The protein to be bound here is actin-related protein 2/3 complex subunit 5 from Chytridiomycetes, part of the assembly that starts new branches on actin filaments. Everything that follows, structures and outcomes alike, is a computer model's estimate of binding; nothing was measured, and whether any of these designs really binds is unknown.

The target chain reads: MAHRKTDVDFDDEDQYVDDGPADPSVSELDALLSSKTTDVRNLLSRGNVAAALQTALSNPPTGKSKDVDPLKERATQLVVETLATVRPTDIPAVVKELQPAHIDVLMKYLYRGMASPDLFNSALLLSWHEKAYEVGGLGSIVRVLSDGRSV

The starting binder is a minibinder of 67 residues: MDEKRRYIEEIYELLDILEMLIHLLKYLIRKAKNGENKEEYIKLIIRVIKIIIEIIKEIKKLIKKLQ

Predicted complex (target, then binder):
């Protein structure tokens, strides 16, 4: 079935007039990621690793535009840096503090990081995957993939 | 009808994950061949293979639902 190729700008202008803020630009997403990065780093400096990880996993930059790809890379780096602050023996405790929605996002980031083994430590990512999978199981993997959002 | 379309979407997502894990697997095998920390890389390879097997099992279940 061919999808409509009708001018989307027309619809955007109508929403523009009625509803307030448009979808975030790359510049706005960049500012949000920079703010999140600062918040994560502050929480880590205070030793609150579970809150730092929850913050790093929140509001991920998503979208299929190539303009968003650098933001996705930076967000992945922030998540992996946060994971690296946790001793392996403490991983299960941190995973148990995460909300189910954060575990779903964590799984997406783990697979994305594993795809770049030159950049990110595979043993670290696999250790986190094992514990997150124990909590979320295959259902967590399927649920996250079915929503269509990709980090 | 809508259910089968959902299964197909899930299969494609799982295939994307397999592609990522195959890339990682090839990298780890290359590191194991190069000699240092061979036993540690072999342990990681085995863990990746186990994940791949679980994903393939889920893909098989979804394909059976398509008939």
């Amino acid at each position: 079935m061919a999808h409509r190729k009708t001018d989307v700008d027309f619809d955007d202008e109508d929403q523009y007039v009625d509803d307030g803020p448009a979808d975030p630009s790359v510049s706005e997403l960049d500012a949000l990621l920079s703010s999140k990065t600062t918040d994560v780093r502050n929480l880590l400096s205070r030793g609150n690793v579970a809150a730092a990880l929850q913050t790093a996993l929140s509001n991920p930059p998503t979208g299929k535009s190539k303009d968003v790809d650098p933001l996705k890379e930076r967000a992945t780096q922030l998540v992996v840096e946060t994971l690296a602050t946790v001793r392996p023996t403490d991983i299960p405790a941190v995973v148990k503090e995460l909300q189910p929605a954060h575990i779903d996002v964590l799984m997406k980031y783990l697979y994305r990081g594993m795809a770049s083994p030159d950049l990110f430590n595979s043993a670290l990512l696999l250790s986190w995957h094992e514990k997150a999978y124990e909590v979320g199981g295959l259902g967590s993997i399927v649920r996250v993939l079915s929503d269509g959002r990709s980090v | 009808m809508d259910e089968k379309r959902r299964y197909i979407e899930e299969i494609y997502e799982l295939l994307d994950i397999l592609e990522m894990l195959i890339h990682l697997l090839k990298y780890l095998i290359r590191k194991a061949k190069n000699g240092e920390n061979k036993e540690e890389y072999i342990k990681l390879i085995i863990r990746v293979i186990k994940i791949i097997i679980e994903i393939i099992k889920e893909i098989k279940k979804l394909i059976k639902k398509l008939q």

In the predicted complex, two helices of the binder lie against the target. Helix 1 runs its contacts from E10 to Y27. At one end, E10 rests on the target's V142 and hydrogen-bonds to S146, while E13 and L14 sit on L145. In the middle, I17 covers Y111 and L145, and M20 covers Y111 and A115. At the other end, H23, L24 and Y27 gather around P117, with L24 also reaching M114. Helix 2 adds L44 on the target's A123 and L126, V48 on L126, I51 on H129 and E58 on L138. Its R47 combines greasy and polar contact, lying on L126, hydrogen-bonding to that residue's backbone and forming a salt bridge with E130. The site is therefore largely hydrophobic, with a few polar and charged spots. Each design below was compared with the reference, meaning the best design so far, which at the outset was the starting binder.

The first design carried L24S, a replacement near the end of helix 1's contact stretch. Its predicted effect was strongly negative. L24 had been lying across the target's M114 and P117. S24 kept M114 and gained a hydrogen bond to its backbone, but it no longer reached P117, and a new contact between the binder's Y27 and the target's D118 did not make up the difference. Serine is small and polar, so it probably covers this greasy patch too poorly for one hydrogen bond to compensate. The reference stayed as it was.

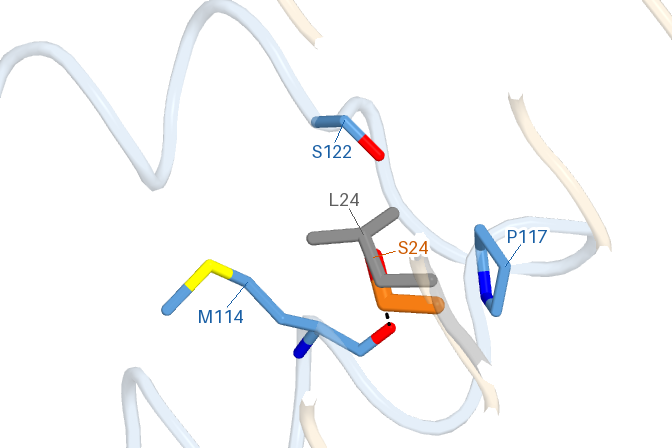
L24S beside the target's M114, P117 and S122, with the old side chain in gray, the new one in orange and the target's residues in blue. In every panel, a dashed line is a polar contact in that particular model; the discussion ignores those that don't recur across predictions.

Next came E3Q+L14D, both on helix 1. The predicted effect was negative. Position 3 had no steady contact with the target before or after, whereas L14 had rested on the target's L145 and D14 lost that contact. A likely reason is that a charged aspartate has little to gain beside a leucine. Still, the two replacements were made together, so the loss cannot be pinned on L14D alone. The reference was unchanged.

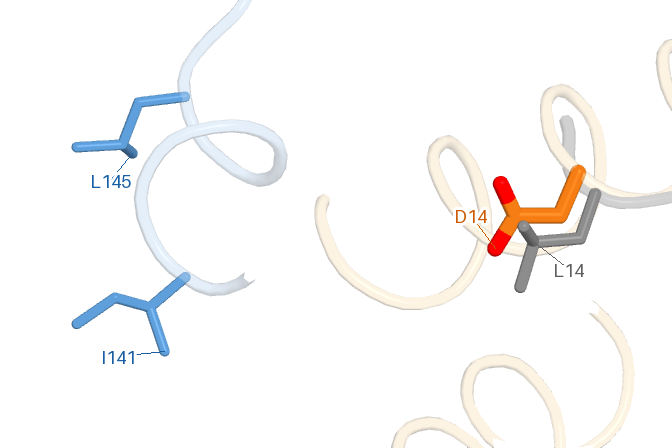
L14D, with the target's I141 and L145.

Y27L+L44F altered one contact residue on each helix. For this pair the predicted effect was strongly negative. In the reference, Y27 covered the target's P117, and L44 sat on A123 and L126. With both replaced, the model could no longer place the binder reliably, so there are no new contacts worth reading. Leucine lacks tyrosine's aromatic ring and phenylalanine is bulkier than leucine, and either change might have disturbed the fit. Neither was kept.

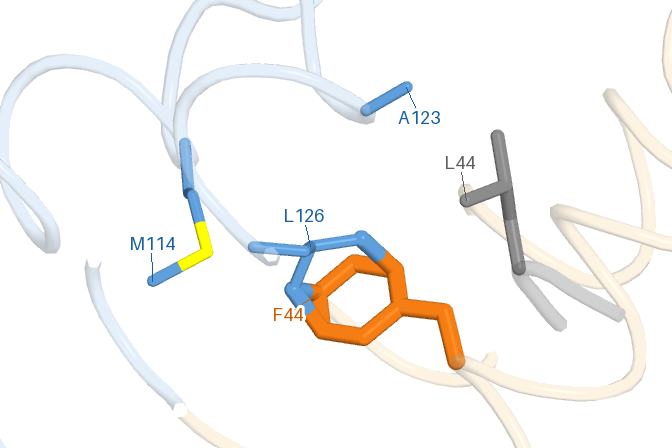
L44F, with the target's M114, A123 and L126.

E58L swapped a charged residue for a greasy one near the far end of helix 2's contacts. The predicted effect was negative. On paper the exchange looks reasonable, since E58 lay on the target's L138, and L58 held that contact while adding V142. The only recorded loss was elsewhere, where the binder's H23 let go of P117. These contacts do not explain the result, and the glutamate remained in the reference.

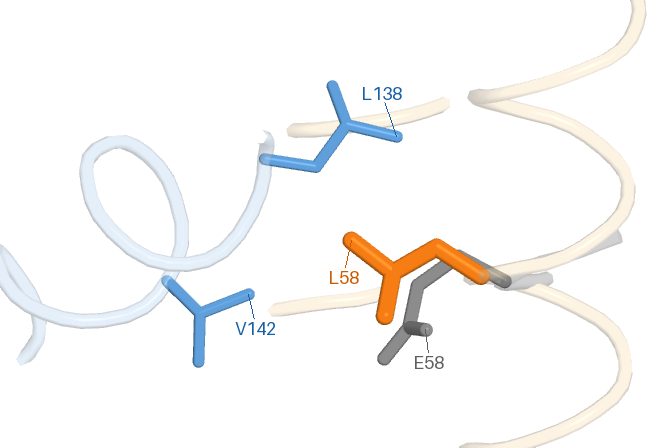
E58L, with the target's L138 and V142.

L21N fell in the middle of helix 1, at a residue that only grazed the target's M114. Its predicted effect was strongly negative, and the model offered no dependable placement for the altered binder. That is a severe result for a position with so little target contact. Asparagine's polar amide is probably a poor substitute for a greasy side chain here, though without a reliable pose the cause cannot be traced further. L21 stayed.

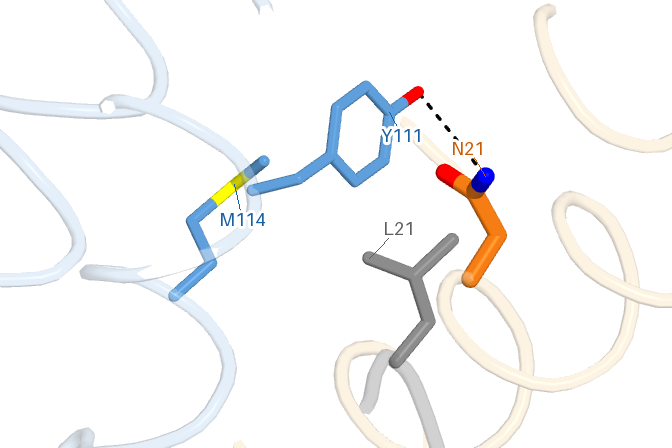
L21N, with the target's Y111 and M114.

E54L also traded a glutamate for a leucine, this time on helix 2 between I51 and E58. The predicted effect was strongly positive. E54 had made only slight contact with the target's Y133, while L54 settled firmly against it. The gain came even though R47 lost its hydrogen bond to the backbone of L126. An uncharged side chain probably suits the tyrosine's aromatic ring better than a negatively charged one. This design became the new reference, so L54 was carried forward.

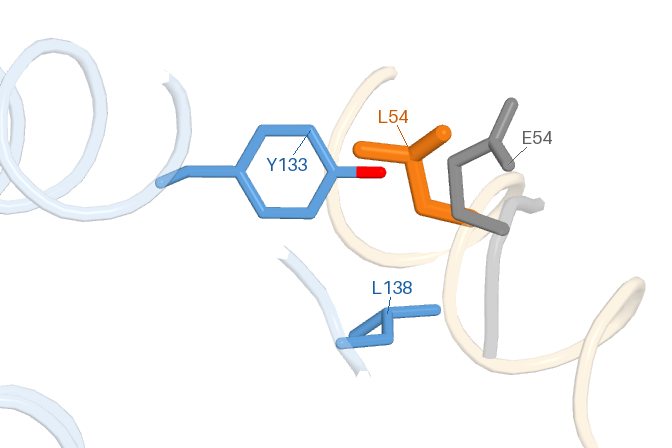
E54L, with the target's Y133 and L138.

E13D+I51D placed an aspartate on each helix. The predicted effect was strongly negative. In the reference, E13 rested on the target's L145 and I51 on H129; with both replaced, the binder had no trustworthy position. E13D keeps the charge and only shortens the side chain, whereas I51D turns a greasy residue into a charged one. The second is the more drastic change and perhaps the more harmful, but this design does not separate them. The reference held.

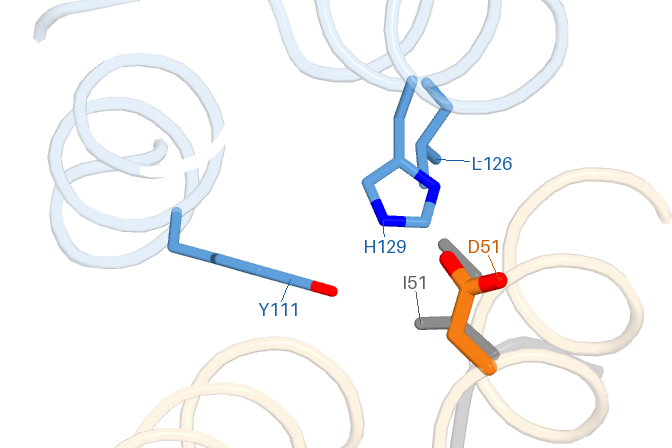
I51D, with the target's Y111, L126 and H129.

L14Y+E58R changed two residues near the same end of the site, one on each helix. Here the predicted effect was strongly negative. L14 had been grazing the target's I141, and Y14 grazed L138, I141 and V142 without settling on any of them. E58 had held L138 firmly, but R58 touched L138 and V142 only lightly. The added bulk at 14 and the reversed charge at 58 may both have been unwelcome, and their shares cannot be told apart. Both original residues were retained.

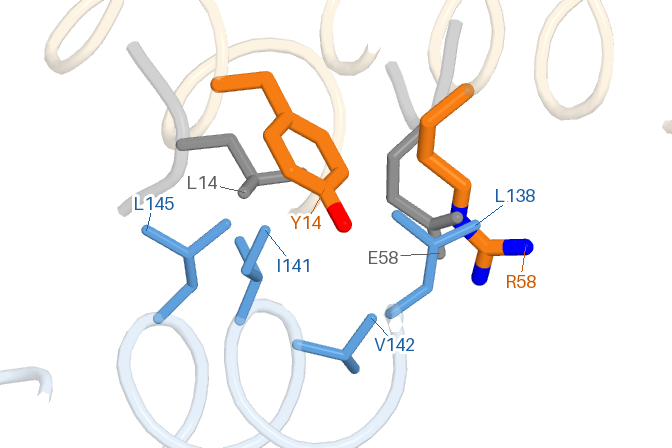
L14Y and E58R, with the target's L138, I141, V142 and L145.

In E10V+V48F, a charged residue on helix 1 became greasy and a valine on helix 2 became a larger aromatic. The predicted effect was strongly negative. V10 moved its contact from the target's V142 to S146. F48 kept V48's hold on L126 and added M114 and S122, so it actually touched more of the target. Phenylalanine may simply be too large for that spot, but the pairing leaves this open. The reference did not change.

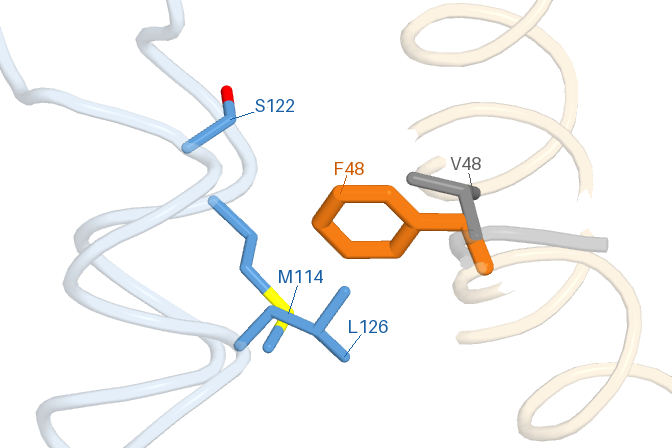
V48F, with the target's M114, S122 and L126.

I17W put the largest natural side chain at the center of helix 1's contact stretch. The predicted effect was strongly negative. Where I17 had rested on the target's Y111, W17 covered Y111, I141 and L145, and the binder's R47 regained its hydrogen bond to the backbone of L126. Every listed contact was kept or improved, so the contacts do not account for the result. Tryptophan's size is a plausible culprit, if an unproven one. I17 stayed in place.

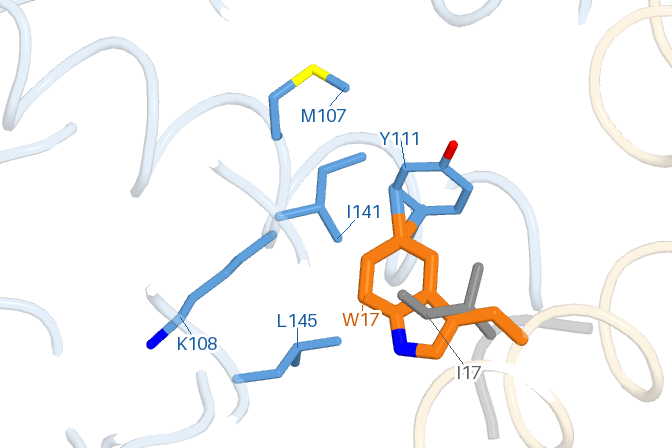
I17W, with the target's M107, K108, Y111, I141 and L145.

E13K+I17L reversed a charge and reshaped a greasy side chain, one helical turn apart. This pair's predicted effect was strongly negative. K13 stayed on the target's L145, as E13 had, while L17 kept Y111 and added L145. Again the listed contacts give no reason for the drop. The switch from negative to positive at position 13 is the larger chemical change, but no design tested it alone. Neither replacement was adopted.

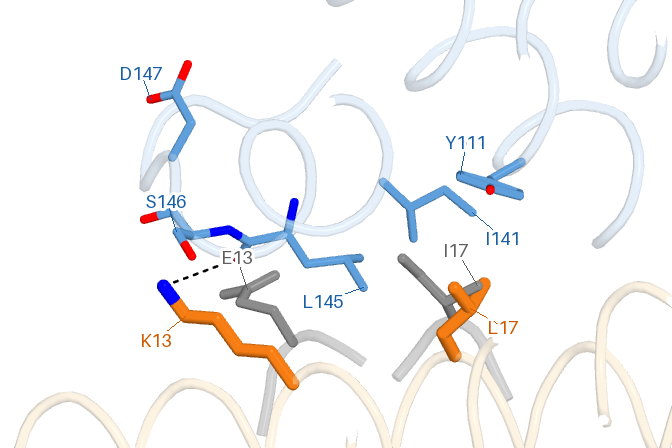
I17L and E13K, with the target's Y111, I141, L145, S146 and D147.

L54N returned to the position on helix 2 that faces the target's Y133. The predicted effect was neutral. N54 rested on Y133 just as L54 had, and the binder's L21 gained a firmer contact with M114. Asparagine is polar but uncharged, which suggests that what matters most beside this tyrosine is the absence of the glutamate's charge, more than greasiness as such. With nothing gained, L54 remained in the reference.

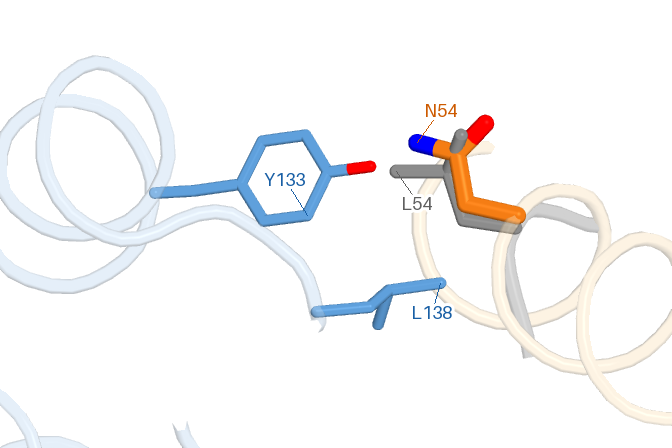
L54N, with the target's Y133 and L138.

E10Q+I17V made two mild changes on helix 1. The predicted effect was neutral. Q10 stayed on the target's V142 and V17 stayed on Y111, while the binder's Y27 picked up a hydrogen bond to D118. Glutamine is close in size to glutamate, and valine is only slightly smaller than isoleucine, which may be why so little moved. A small gain from one could still be hiding a small loss from the other. The reference kept E10 and I17.

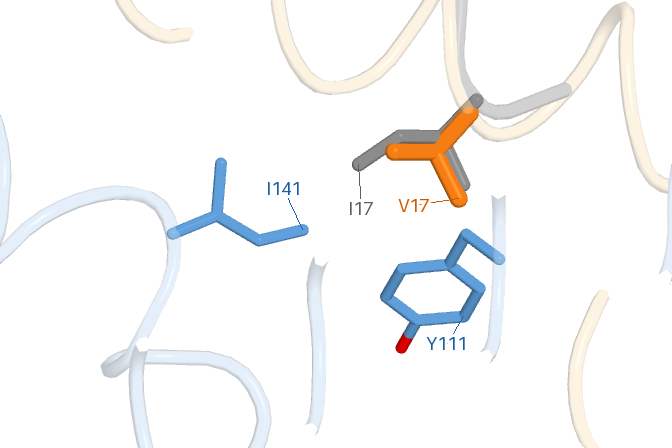
I17V, with the target's Y111 and I141.

Y27R+I51Y replaced an aromatic residue on helix 1 and introduced one on helix 2. The predicted effect was strongly negative. Y27 had been lying on the target's P117 and D118, and I51 on H129, but the altered binder had no reliable pose. An arginine might have been expected to welcome the acidic D118, yet any such attraction did not rescue the design. The tyrosine at 51 is also much bulkier than the isoleucine it replaced. Which change did the damage is unclear, and neither was kept.

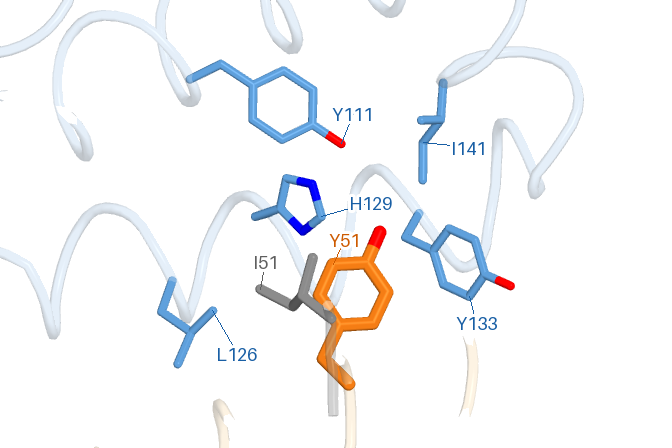
I51Y, with the target's Y111, L126, H129, Y133 and I141.

I55T+L62F changed two helix 2 residues that lie at or beyond the margin of the interface. The predicted effect was positive. I55 had brushed the target's Y111, L138 and I141, and T55 brushed only L138. Position 62 had no steady contact with the target either way. Direct contact therefore does not explain the improvement, and the credit cannot be divided between the two. Both replacements were carried forward with L54 into a new reference.

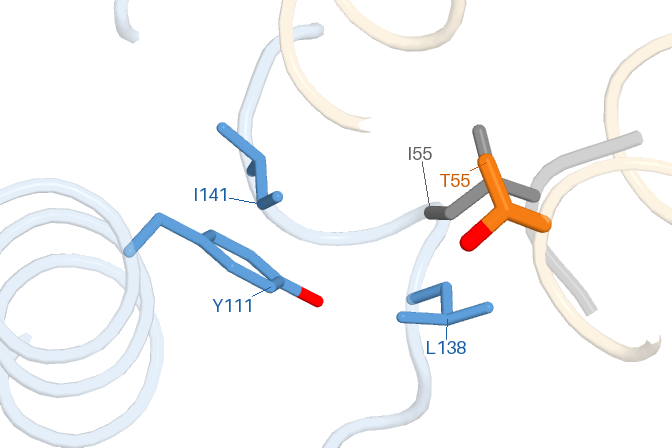
I55T, with the target's Y111, L138 and I141.

L24P revisited the leucine on helix 1 that covers the target's M114 and P117. Its predicted effect was strongly negative, and the model found no dependable pose. Proline lacks the backbone hydrogen that helices use for their internal bonding, so it probably disturbed the helix as well as removing the leucine's greasy cover. L24 was retained.

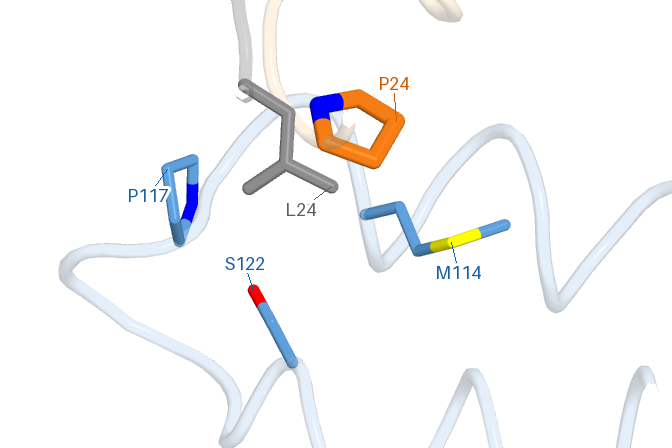
L24P, with the target's M114, P117 and S122.

L21F enlarged the residue that had only grazed the target's M114. The predicted effect was negative. F21 took firm hold of both Y111 and M114, but on the other helix the binder's L44 and R47 lost their contact with L126. The bigger ring may have gained its place at helix 2's expense. The reference kept its leucine.

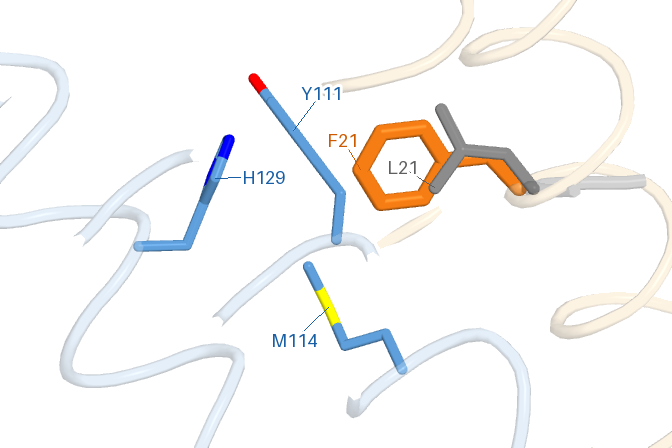
L21F, with the target's Y111, M114 and H129.

L21Q+L44I paired a polar replacement on helix 1 with a subtle reshaping on helix 2. The predicted effect was strongly negative. L21 had grazed the target's M114 and L44 had lain on A123 and L126, but the new binder could not be placed with confidence. Glutamine's polarity may be the problem, as asparagine's may have been at the same position, though the isoleucine at 44 cannot be cleared. The reference stood.

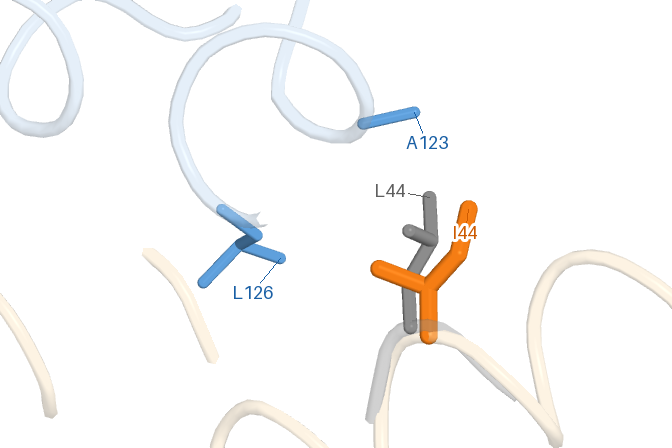
L44I, with the target's A123 and L126, the variant being laid onto the earlier design's pose.

The overall best was therefore the design carrying E54L, I55T and L62F, whose predicted improvement over the starting binder was large: MDEKRRYIEEIYELLDILEMLIHLLKYLIRKAKNGENKEEYIKLIIRVIKIIILTIKEIKKFIKKLQ

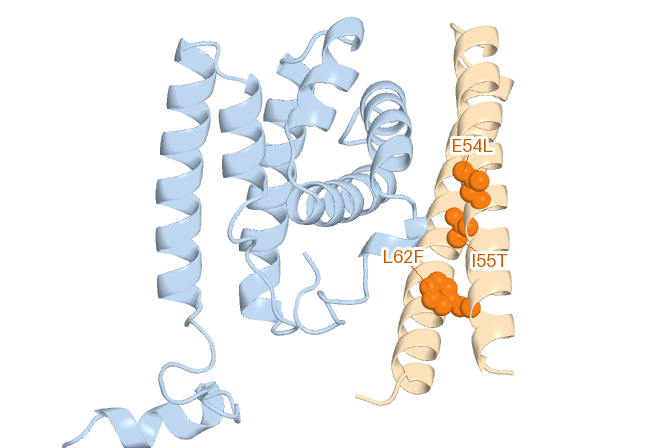
The whole final complex, with the target in pale blue, the binder in pale orange and the side chains that differ from the start shown as orange spheres.

What the predictions favor is a greasy, closely fitted surface with charge kept to particular places. On helix 1, position 24 wants leucine over the target's M114 and P117, since a small polar residue and a helix-breaking one each failed there alone. Position 21 also favors leucine: asparagine and phenylalanine each did worse alone, and glutamine did worse in a pair. At 17, against Y111, isoleucine is the safe choice. Tryptophan was clearly disfavored, valine was tolerated alongside E10Q, and leucine appeared only in a failing pair. M20 bridges Y111, M114 and A115 but was never varied.

On helix 2, L44 and V48 cover L126, I51 meets H129, and every replacement at these three positions came in a pair that did worse. The same holds for Y27 on helix 1, beside P117 and D118, so keeping all four is prudent rather than proven. R47, which joins greasy contact with L126 to a salt bridge with E130, was never tested, but its mixed chemistry suits that spot. Position 54, against Y133, wants an uncharged side chain, with leucine and asparagine about equal. Position 58 is different: glutamate on L138 outdid leucine, for reasons the contacts do not show.

What to avoid is polarity in the greasy core of helix 1, oversized side chains at 17 and 21, and the assumption that more contact means a better design. Several replacements touched more of the target and still fared worse in the predictions, while I55T+L62F fared better with less.